Student: The target is a ChrR-like cupin domain-containing protein from Croceicoccus: MSIDECLVPKEDRKWLQLAEGIDIQVLFSSNETGRWTVLIRGQKGASFARHKHYGAGEYYVVKGRMDYRMGSAVEGTYGYEPLGVVHEETTFTEYTELYFSNFGPVLFLDDDDNVISILDNYLLESLQNPEVPRG

The starting minibinder is: GRRRLSPEQRRRFRELLKEEMERILREVLRTGDVERVARKYGEAFGELAKDLLAGSPEKREKNIPVLAQHYANNYRGFRDLQERVYERVQ

Predicted starting complex, target first:
Amino acid sequence: MSIDECLVPKEDRKWLQLAEGIDIQVLFSSNETGRWTVLIRGQKGASFARHKHYGAGEYYVVKGRMDYRMGSAVEGTYGYEPLGVVHEETTFTEYTELYFSNFGPVLFLDDDDNVISILDNYLLESLQNPEVPRG
Amino acid sequence: GRRRLSPEQRRRFRELLKEEMERILREVLRTGDVERVARKYGEAFGELAKDLLAGSPEKREKNIPVLAQHYANNYRGFRDLQERVYERVQ
């Protein structure tokens, strides 16, 4: 049994709100593997909260800039985030779009490492197929 | 296929999903058997369970309801759990 190929043309994708100032488009999501890939757009001043990876993740900054405590990721930056890594909060210092691919859940954490919320294939399916309207 | 659930049945369904997930997570804490849950529910779930085991008792109690509520809110994709609970609501 082969894993299905997919093509996701731009016109078939919709921006779905993930958080204030942060929207996503789902490019790929698999309940079988837990793998998912999104485009993220962040408005200037929005923050992508501190989070832990429960599967390896990758990102590529398509445009814009995001800053974190020890540096910045500008247009063209690639980042690899191994299983178990905690990525510090990042702030979008200008309008930013990035490619974000993960082989498992991303758990958003508060300053005491308590779980606030989860971004994974299950959430993405719910966002694409809401039972009630979402903004 | 499945029959559509009434609004009351959907609320009960989500309540049962949360209860069942809490039970699963607490069983992992009791036994320490991360490998069992990884085999049954996937490696990503196993990593969550491992992290939960490593946390303080206080953090465990705070995180369990959040994890369980996540699956109760997003039950469509968690097929094995969904199917077991669906039968209980019928």

Tutor: Nothing here is measured in a lab; structures and outcomes alike are computed.

Student: What does Pro65Ala do to the binder?

Tutor: Predicted affinity is higher. Neither residue makes steady contact with the target, but position 65 lies in helix 4, where alanine may support the helix better than proline. This becomes the best design so far.

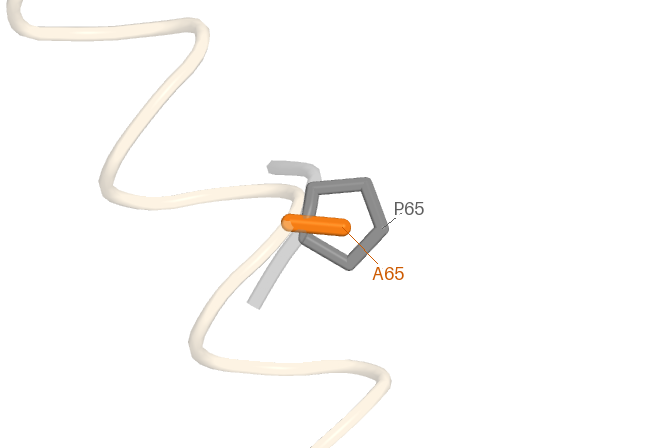
Pro65Ala, with no target residue close enough to draw; close-ups show old side chains in gray, new ones in orange and target residues in blue. The close-ups each come from a single predicted structure, whose polar contacts are dashed; the text goes by what most predictions agree on, which may be fewer bonds.

Student: What about adding Tyr75Val/Gln82Leu?

Tutor: That is predicted to bind much more tightly, and both carry forward. In the loop after helix 4, Val75 packs against the target's Tyr122, where Tyr75 had no stable contact. Position 82, in helix 5, has none before or after. Elsewhere, the binder's Glu47 gains a salt bridge to the target's Lys52, while its Leu48 and Phe78 lose packing against Leu107 and Tyr122, respectively. The new hydrophobic contact may help, but neither mutation is tested alone.

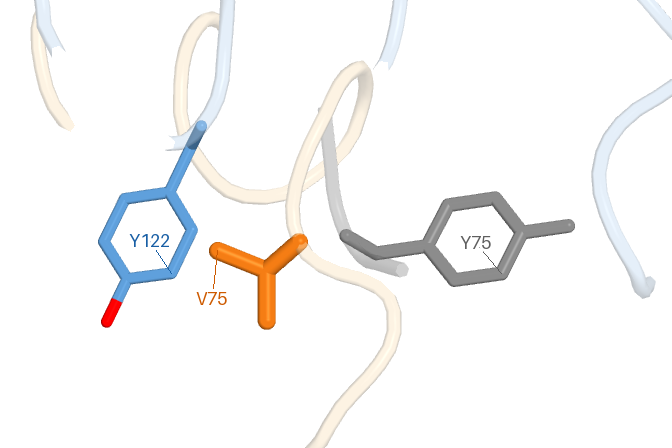
Tyr75Val beside the target's Tyr122.

Student: How does Leu48Phe/Phe78Pro fare?

Tutor: Predicted affinity is far lower, with no reliable binding pose. Leu48, in helix 3, had rested against the target's Tyr54, while the loop residue Phe78 only grazed Tyr122. Either replacement could be responsible.

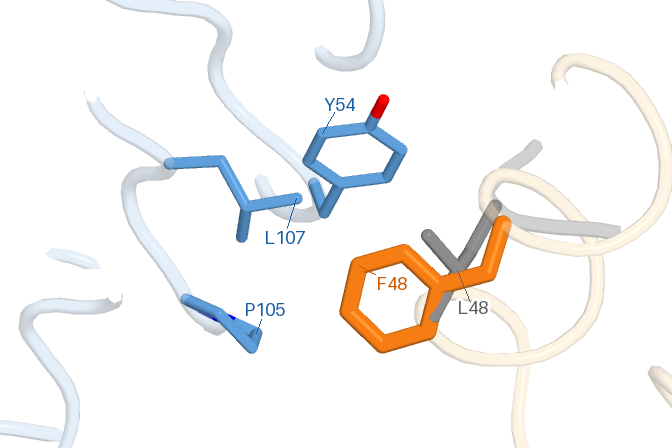
Leu48Phe with the target's Tyr54, Pro105 and Leu107.

Student: And Leu67Phe/Phe78Pro?

Tutor: It is expected to hurt badly, again leaving the pose uncertain. Leu67, in helix 4, packs against the target's Ile118. An aromatic ring might crowd that aliphatic contact, though the accompanying proline clouds the interpretation.

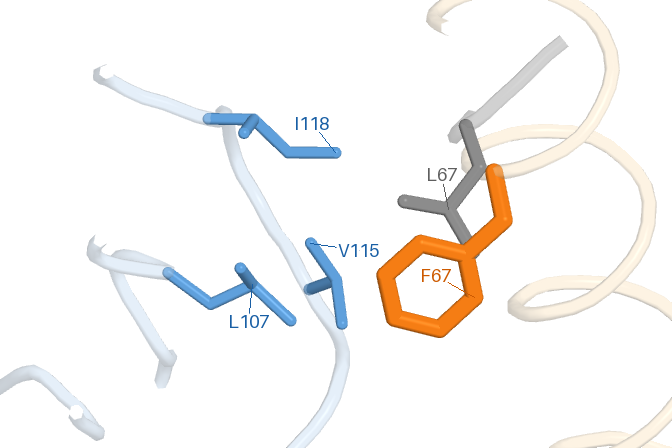
Leu67Phe with the target's Leu107, Val115 and Ile118.

Student: What happens with Asp80Pro?

Tutor: The design is predicted to bind much more weakly and has no dependable pose. Asp80 makes no lasting target contact, so contacts don't explain this. Proline may restrict the shape of its loop.

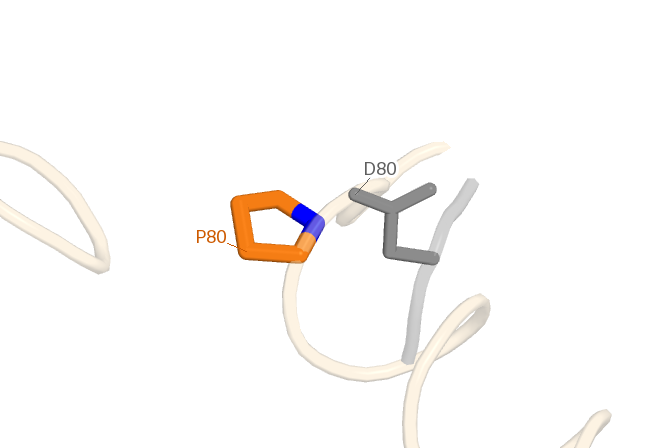
Asp80Pro laid onto the earlier design's pose, with no target residue close enough to draw.

Student: What does Arg3Ile/Leu48Ile/Lys62Phe do?

Tutor: Predicted affinity drops steeply, and the placement is uncertain. Arg3, near the binder's start, only brushed the target's Arg134, and Lys62 in helix 4 had no steady partner. Leu48 had the firmest contact, with the target's Tyr54. Isoleucine branches nearer the backbone and may fit differently, but the three effects cannot be separated.

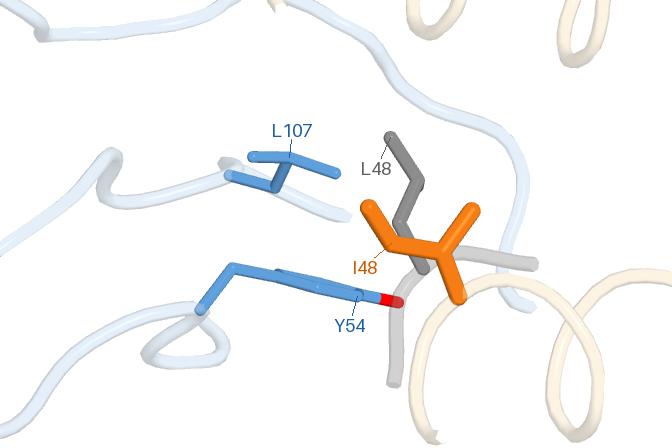
Leu48Ile with the target's Tyr54 and Leu107.

Student: How about Leu67Phe/Gly77Arg?

Tutor: The pair is expected to hurt greatly, and no clear pose emerges. It alters the leucine against the target's Ile118 and removes a flexible loop glycine that had no regular target contact. Phe67 again has company, so its own effect stays unresolved.

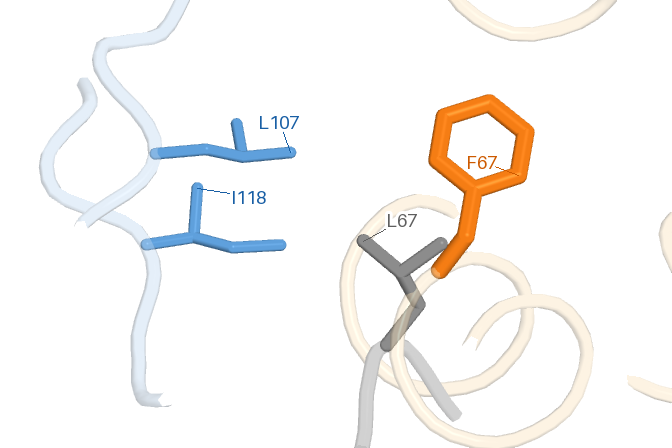
Leu67Phe with the target's Leu107 and Ile118.

Student: And Leu48Phe alone?

Tutor: Predicted affinity is much lower, with no trustworthy pose. This mutation therefore suffices for a large loss without Pro78. Both side chains are hydrophobic, which suggests that the space beside the target's Tyr54 favors leucine's particular shape.

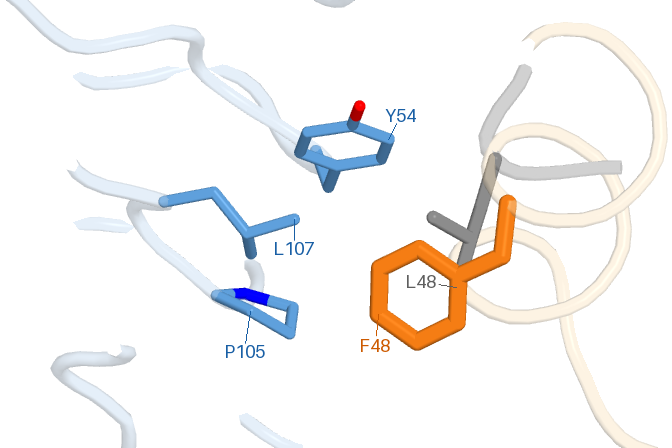
Leu48Phe near the target's Tyr54, Pro105 and Leu107.

Student: What comes of Glu47Gln/Leu67Asn/Tyr71Trp?

Tutor: It is predicted to bind far more weakly, in no definite pose. Glu47, in helix 3, had lain against the target's Lys52, Tyr54, Leu83 and Gly84, and glutamine lacks the charge for its salt bridge to Lys52. Asn67 puts a polar group where leucine met the target's Ile118, and Trp71 enlarges the helix 4 ring that met Tyr122. Any could contribute.

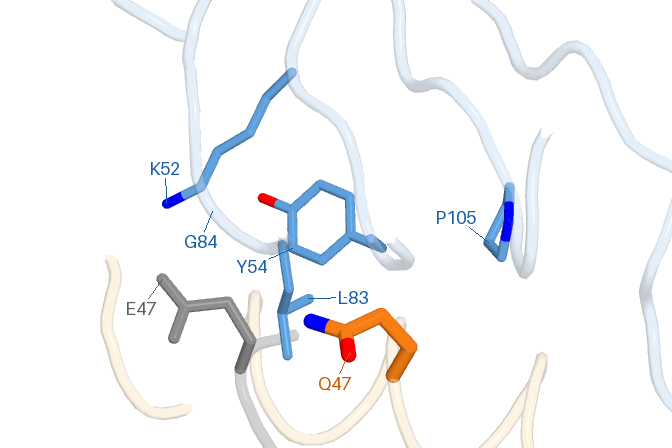
Glu47Gln laid onto the earlier design's pose, with the target's Lys52, Tyr54, Leu83 and Gly84.

Student: What about Gly77Arg by itself?

Tutor: It is expected to hurt substantially. Arg77 does pack against the target's Asn31, where glycine had no steady contact, so an added contact need not raise predicted affinity. Perhaps this version of the loop relies on glycine's freedom.

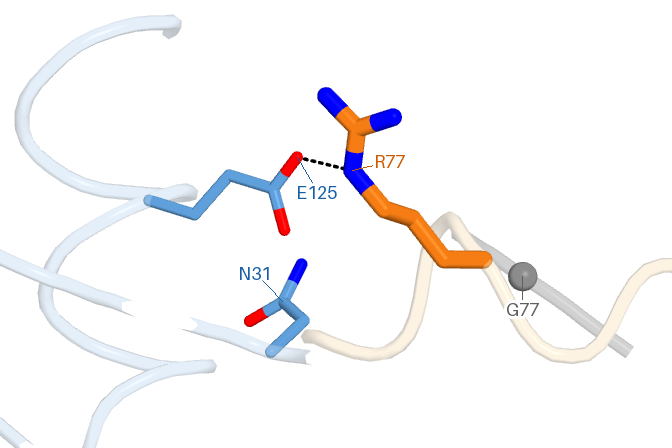
Gly77Arg with the target's Asn31 and Glu125.

Student: How does Asp51Ser turn out?

Tutor: Predicted affinity falls sharply, and the pose becomes unreliable. From helix 3, Asp51 forms a salt bridge with the target's Lys52 and both hydrogen-bonds to and packs against Tyr54. Serine, shorter and neutral, probably cannot fill those roles.

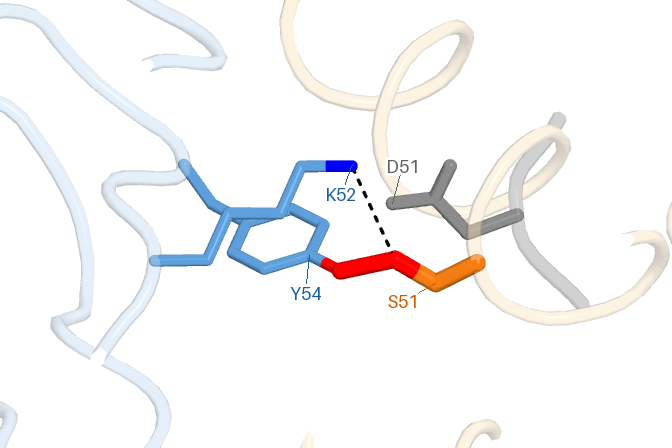
Asp51Ser with the target's Lys52 and Tyr54.

Student: And Arg10Tyr/Glu43Arg/His70Gln?

Tutor: This design is predicted to bind much more weakly, without a convincing pose. Arg10 in helix 1 and Glu43 in helix 3 merely skimmed the target's Val132 and Leu83, respectively. His70, in helix 4, packed against the target's Ile118 and Asp120 and hydrogen-bonded to the latter. Losing its ring is a plausible cause, though unproven.

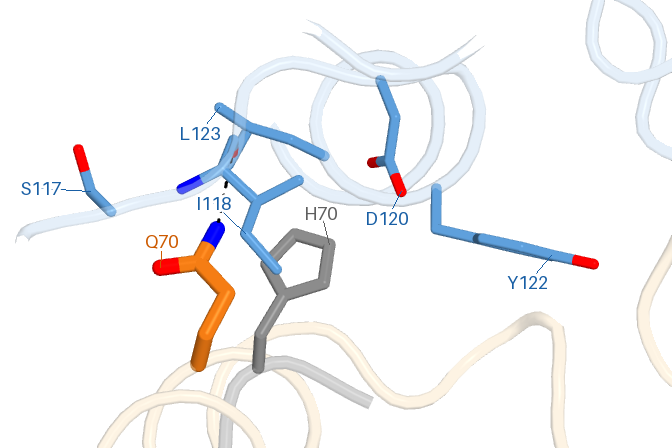
His70Gln with target residues including Ile118, Asp120 and Tyr122.

Student: What does Arg76Tyr do?

Tutor: It is expected to hurt severely, leaving the binder's placement in doubt. From the loop, Arg76 hydrogen-bonds to the backbone of the target's Asn129. A stiff tyrosine may be unable to reproduce the reach of that long, flexible donor.

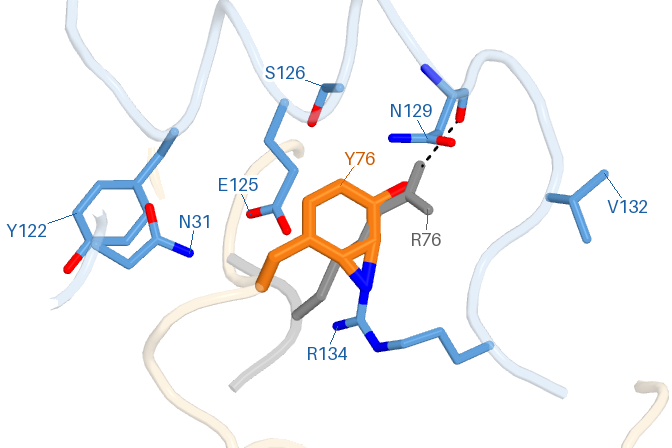
Arg76Tyr with target residues including Glu125, Ser126 and Asn129.

Student: How about Ala44Gly/Gly77Arg/Phe78Pro?

Tutor: Predicted affinity is higher, making this the best design so far. In helix 3, Ala44 lightly touched the target's Tyr54, Gly55 and Leu83; glycine still grazes Tyr54 and Leu83. Neither Arg77 nor Pro78 has a steady contact, so contacts don't explain the gain. Gly77Arg alone lowered predicted affinity, so context matters. The neighboring proline may reshape the loop to suit it, or Gly44 may compensate.

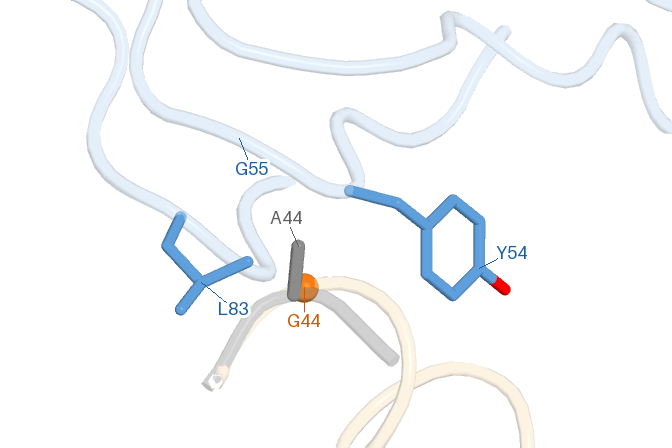
Ala44Gly with the target's Tyr54, Gly55 and Leu83.

Student: With those three kept, what does Leu29Glu do?

Tutor: It is expected to help, and it too is kept. Position 29, in helix 1, has no stable target contact either way. Elsewhere, the binder's Tyr71 gains a hydrogen bond to the target's Asp120, Arg76 packs against the target's Asn129, and the Arg77 backbone hydrogen-bonds to the target's Asn31. The effect seems indirect, perhaps a small shift in how the binder sits.

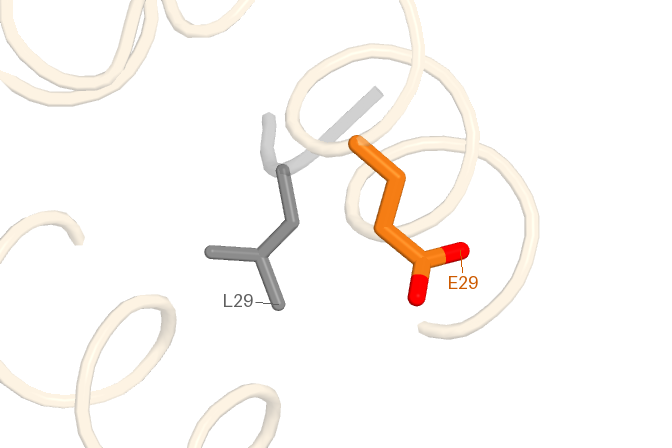
Leu29Glu, with the old binder laid onto the new pose and no target residue close enough to draw.

Student: And Lys59Ile?

Tutor: It is predicted to bind more weakly. Lys59, in helix 4, hydrogen-bonds to the backbone of the target's Asp112. Isoleucine has no side-chain donor and only brushes Asp112, Asp113 and Asn114, a polar stretch that probably suits lysine better. The binder's Asn63 picks up a hydrogen bond to the target's Asp113 backbone and packing against Asn114, but Arg76 loses its packing against the target's Asn129.

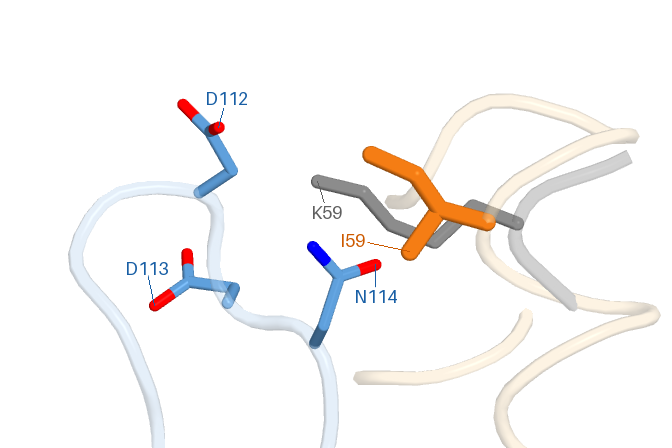
Lys59Ile with the target's Asp112, Asp113 and Asn114.

Student: What about Gly44Gln/Asn74Met/Arg77Gln?

Tutor: Predicted affinity is far lower, and no pose is credible. Gln44 adds bulk near the target's Tyr54 and Leu83. Asn74, in helix 4, had packed against the target's Tyr122 and Leu123 and hydrogen-bonded to Ser126, a bond methionine is poorly equipped to make. Arg77 bonded to the target's Asn31 through its backbone, which glutamine could in principle also do. No single cause is isolated.

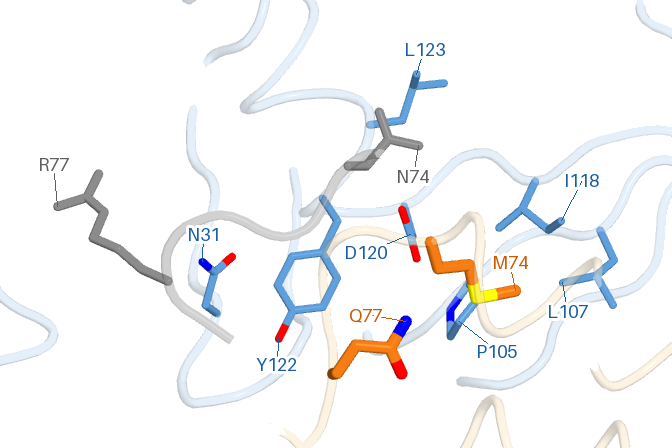
Asn74Met and Arg77Gln laid onto the earlier design's pose, with target residues including Asn31, Tyr122 and Leu123.

Student: Which design is best overall?

Tutor: The one carrying Leu29Glu/Ala44Gly/Pro65Ala/Tyr75Val/Gly77Arg/Phe78Pro/Gln82Leu. It has a confidently modelled interface and is predicted to bind much more tightly than the start: GRRRLSPEQRRRFRELLKEEMERILREVERTGDVERVARKYGEGFGELAKDLLAGSPEKREKNIAVLAQHYANNVRRPRDLLERVYERVQ

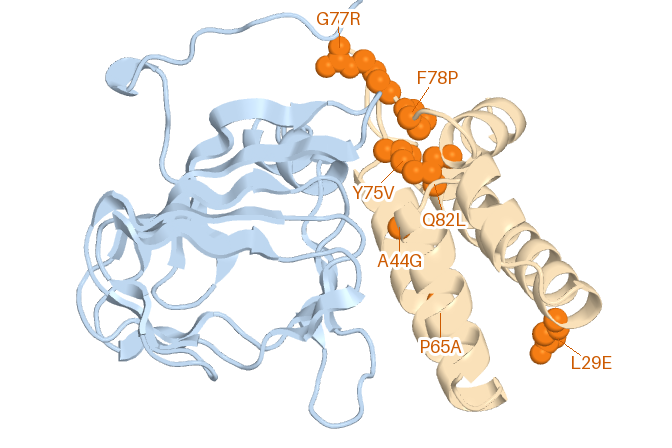
The final complex, with the target in pale blue, the binder in pale orange and side chains that differ from the start as orange spheres.

Student: So what does this target want from a binder?

Tutor: Against the target's Lys52 and Tyr54, the predictions favor acidic Glu47 and Asp51, with leucine at 48. Single mutations support the choices at 48 and 51.

Along helix 4, they favor Lys59 and Asn63 as donors to the target's backbone at Asp112 and Val115, and aliphatic Val66 and Leu67 against its Val115 and Ile118. The polar rings of His70 and Tyr71 hydrogen-bond to the target's Asp120, and Asn74 to its Ser126. Of these, only position 59 is tested alone.

In the final model, the target's Tyr122 is a hub, surrounded by the binder's Tyr71, Asn74, Val75, Pro78 and Leu82, with a backbone hydrogen bond from Arg79. Nearby, Arg76 supplies a long donor for the target's Asn129.

The predictions argue against phenylalanine at 48, serine at 51, isoleucine at 59, tyrosine at 76 and proline at 65 or 80. They favor Arg77 only in the company of Gly44 and Pro78, and they reward attention to positions without direct contacts, such as Ala65 and Glu29.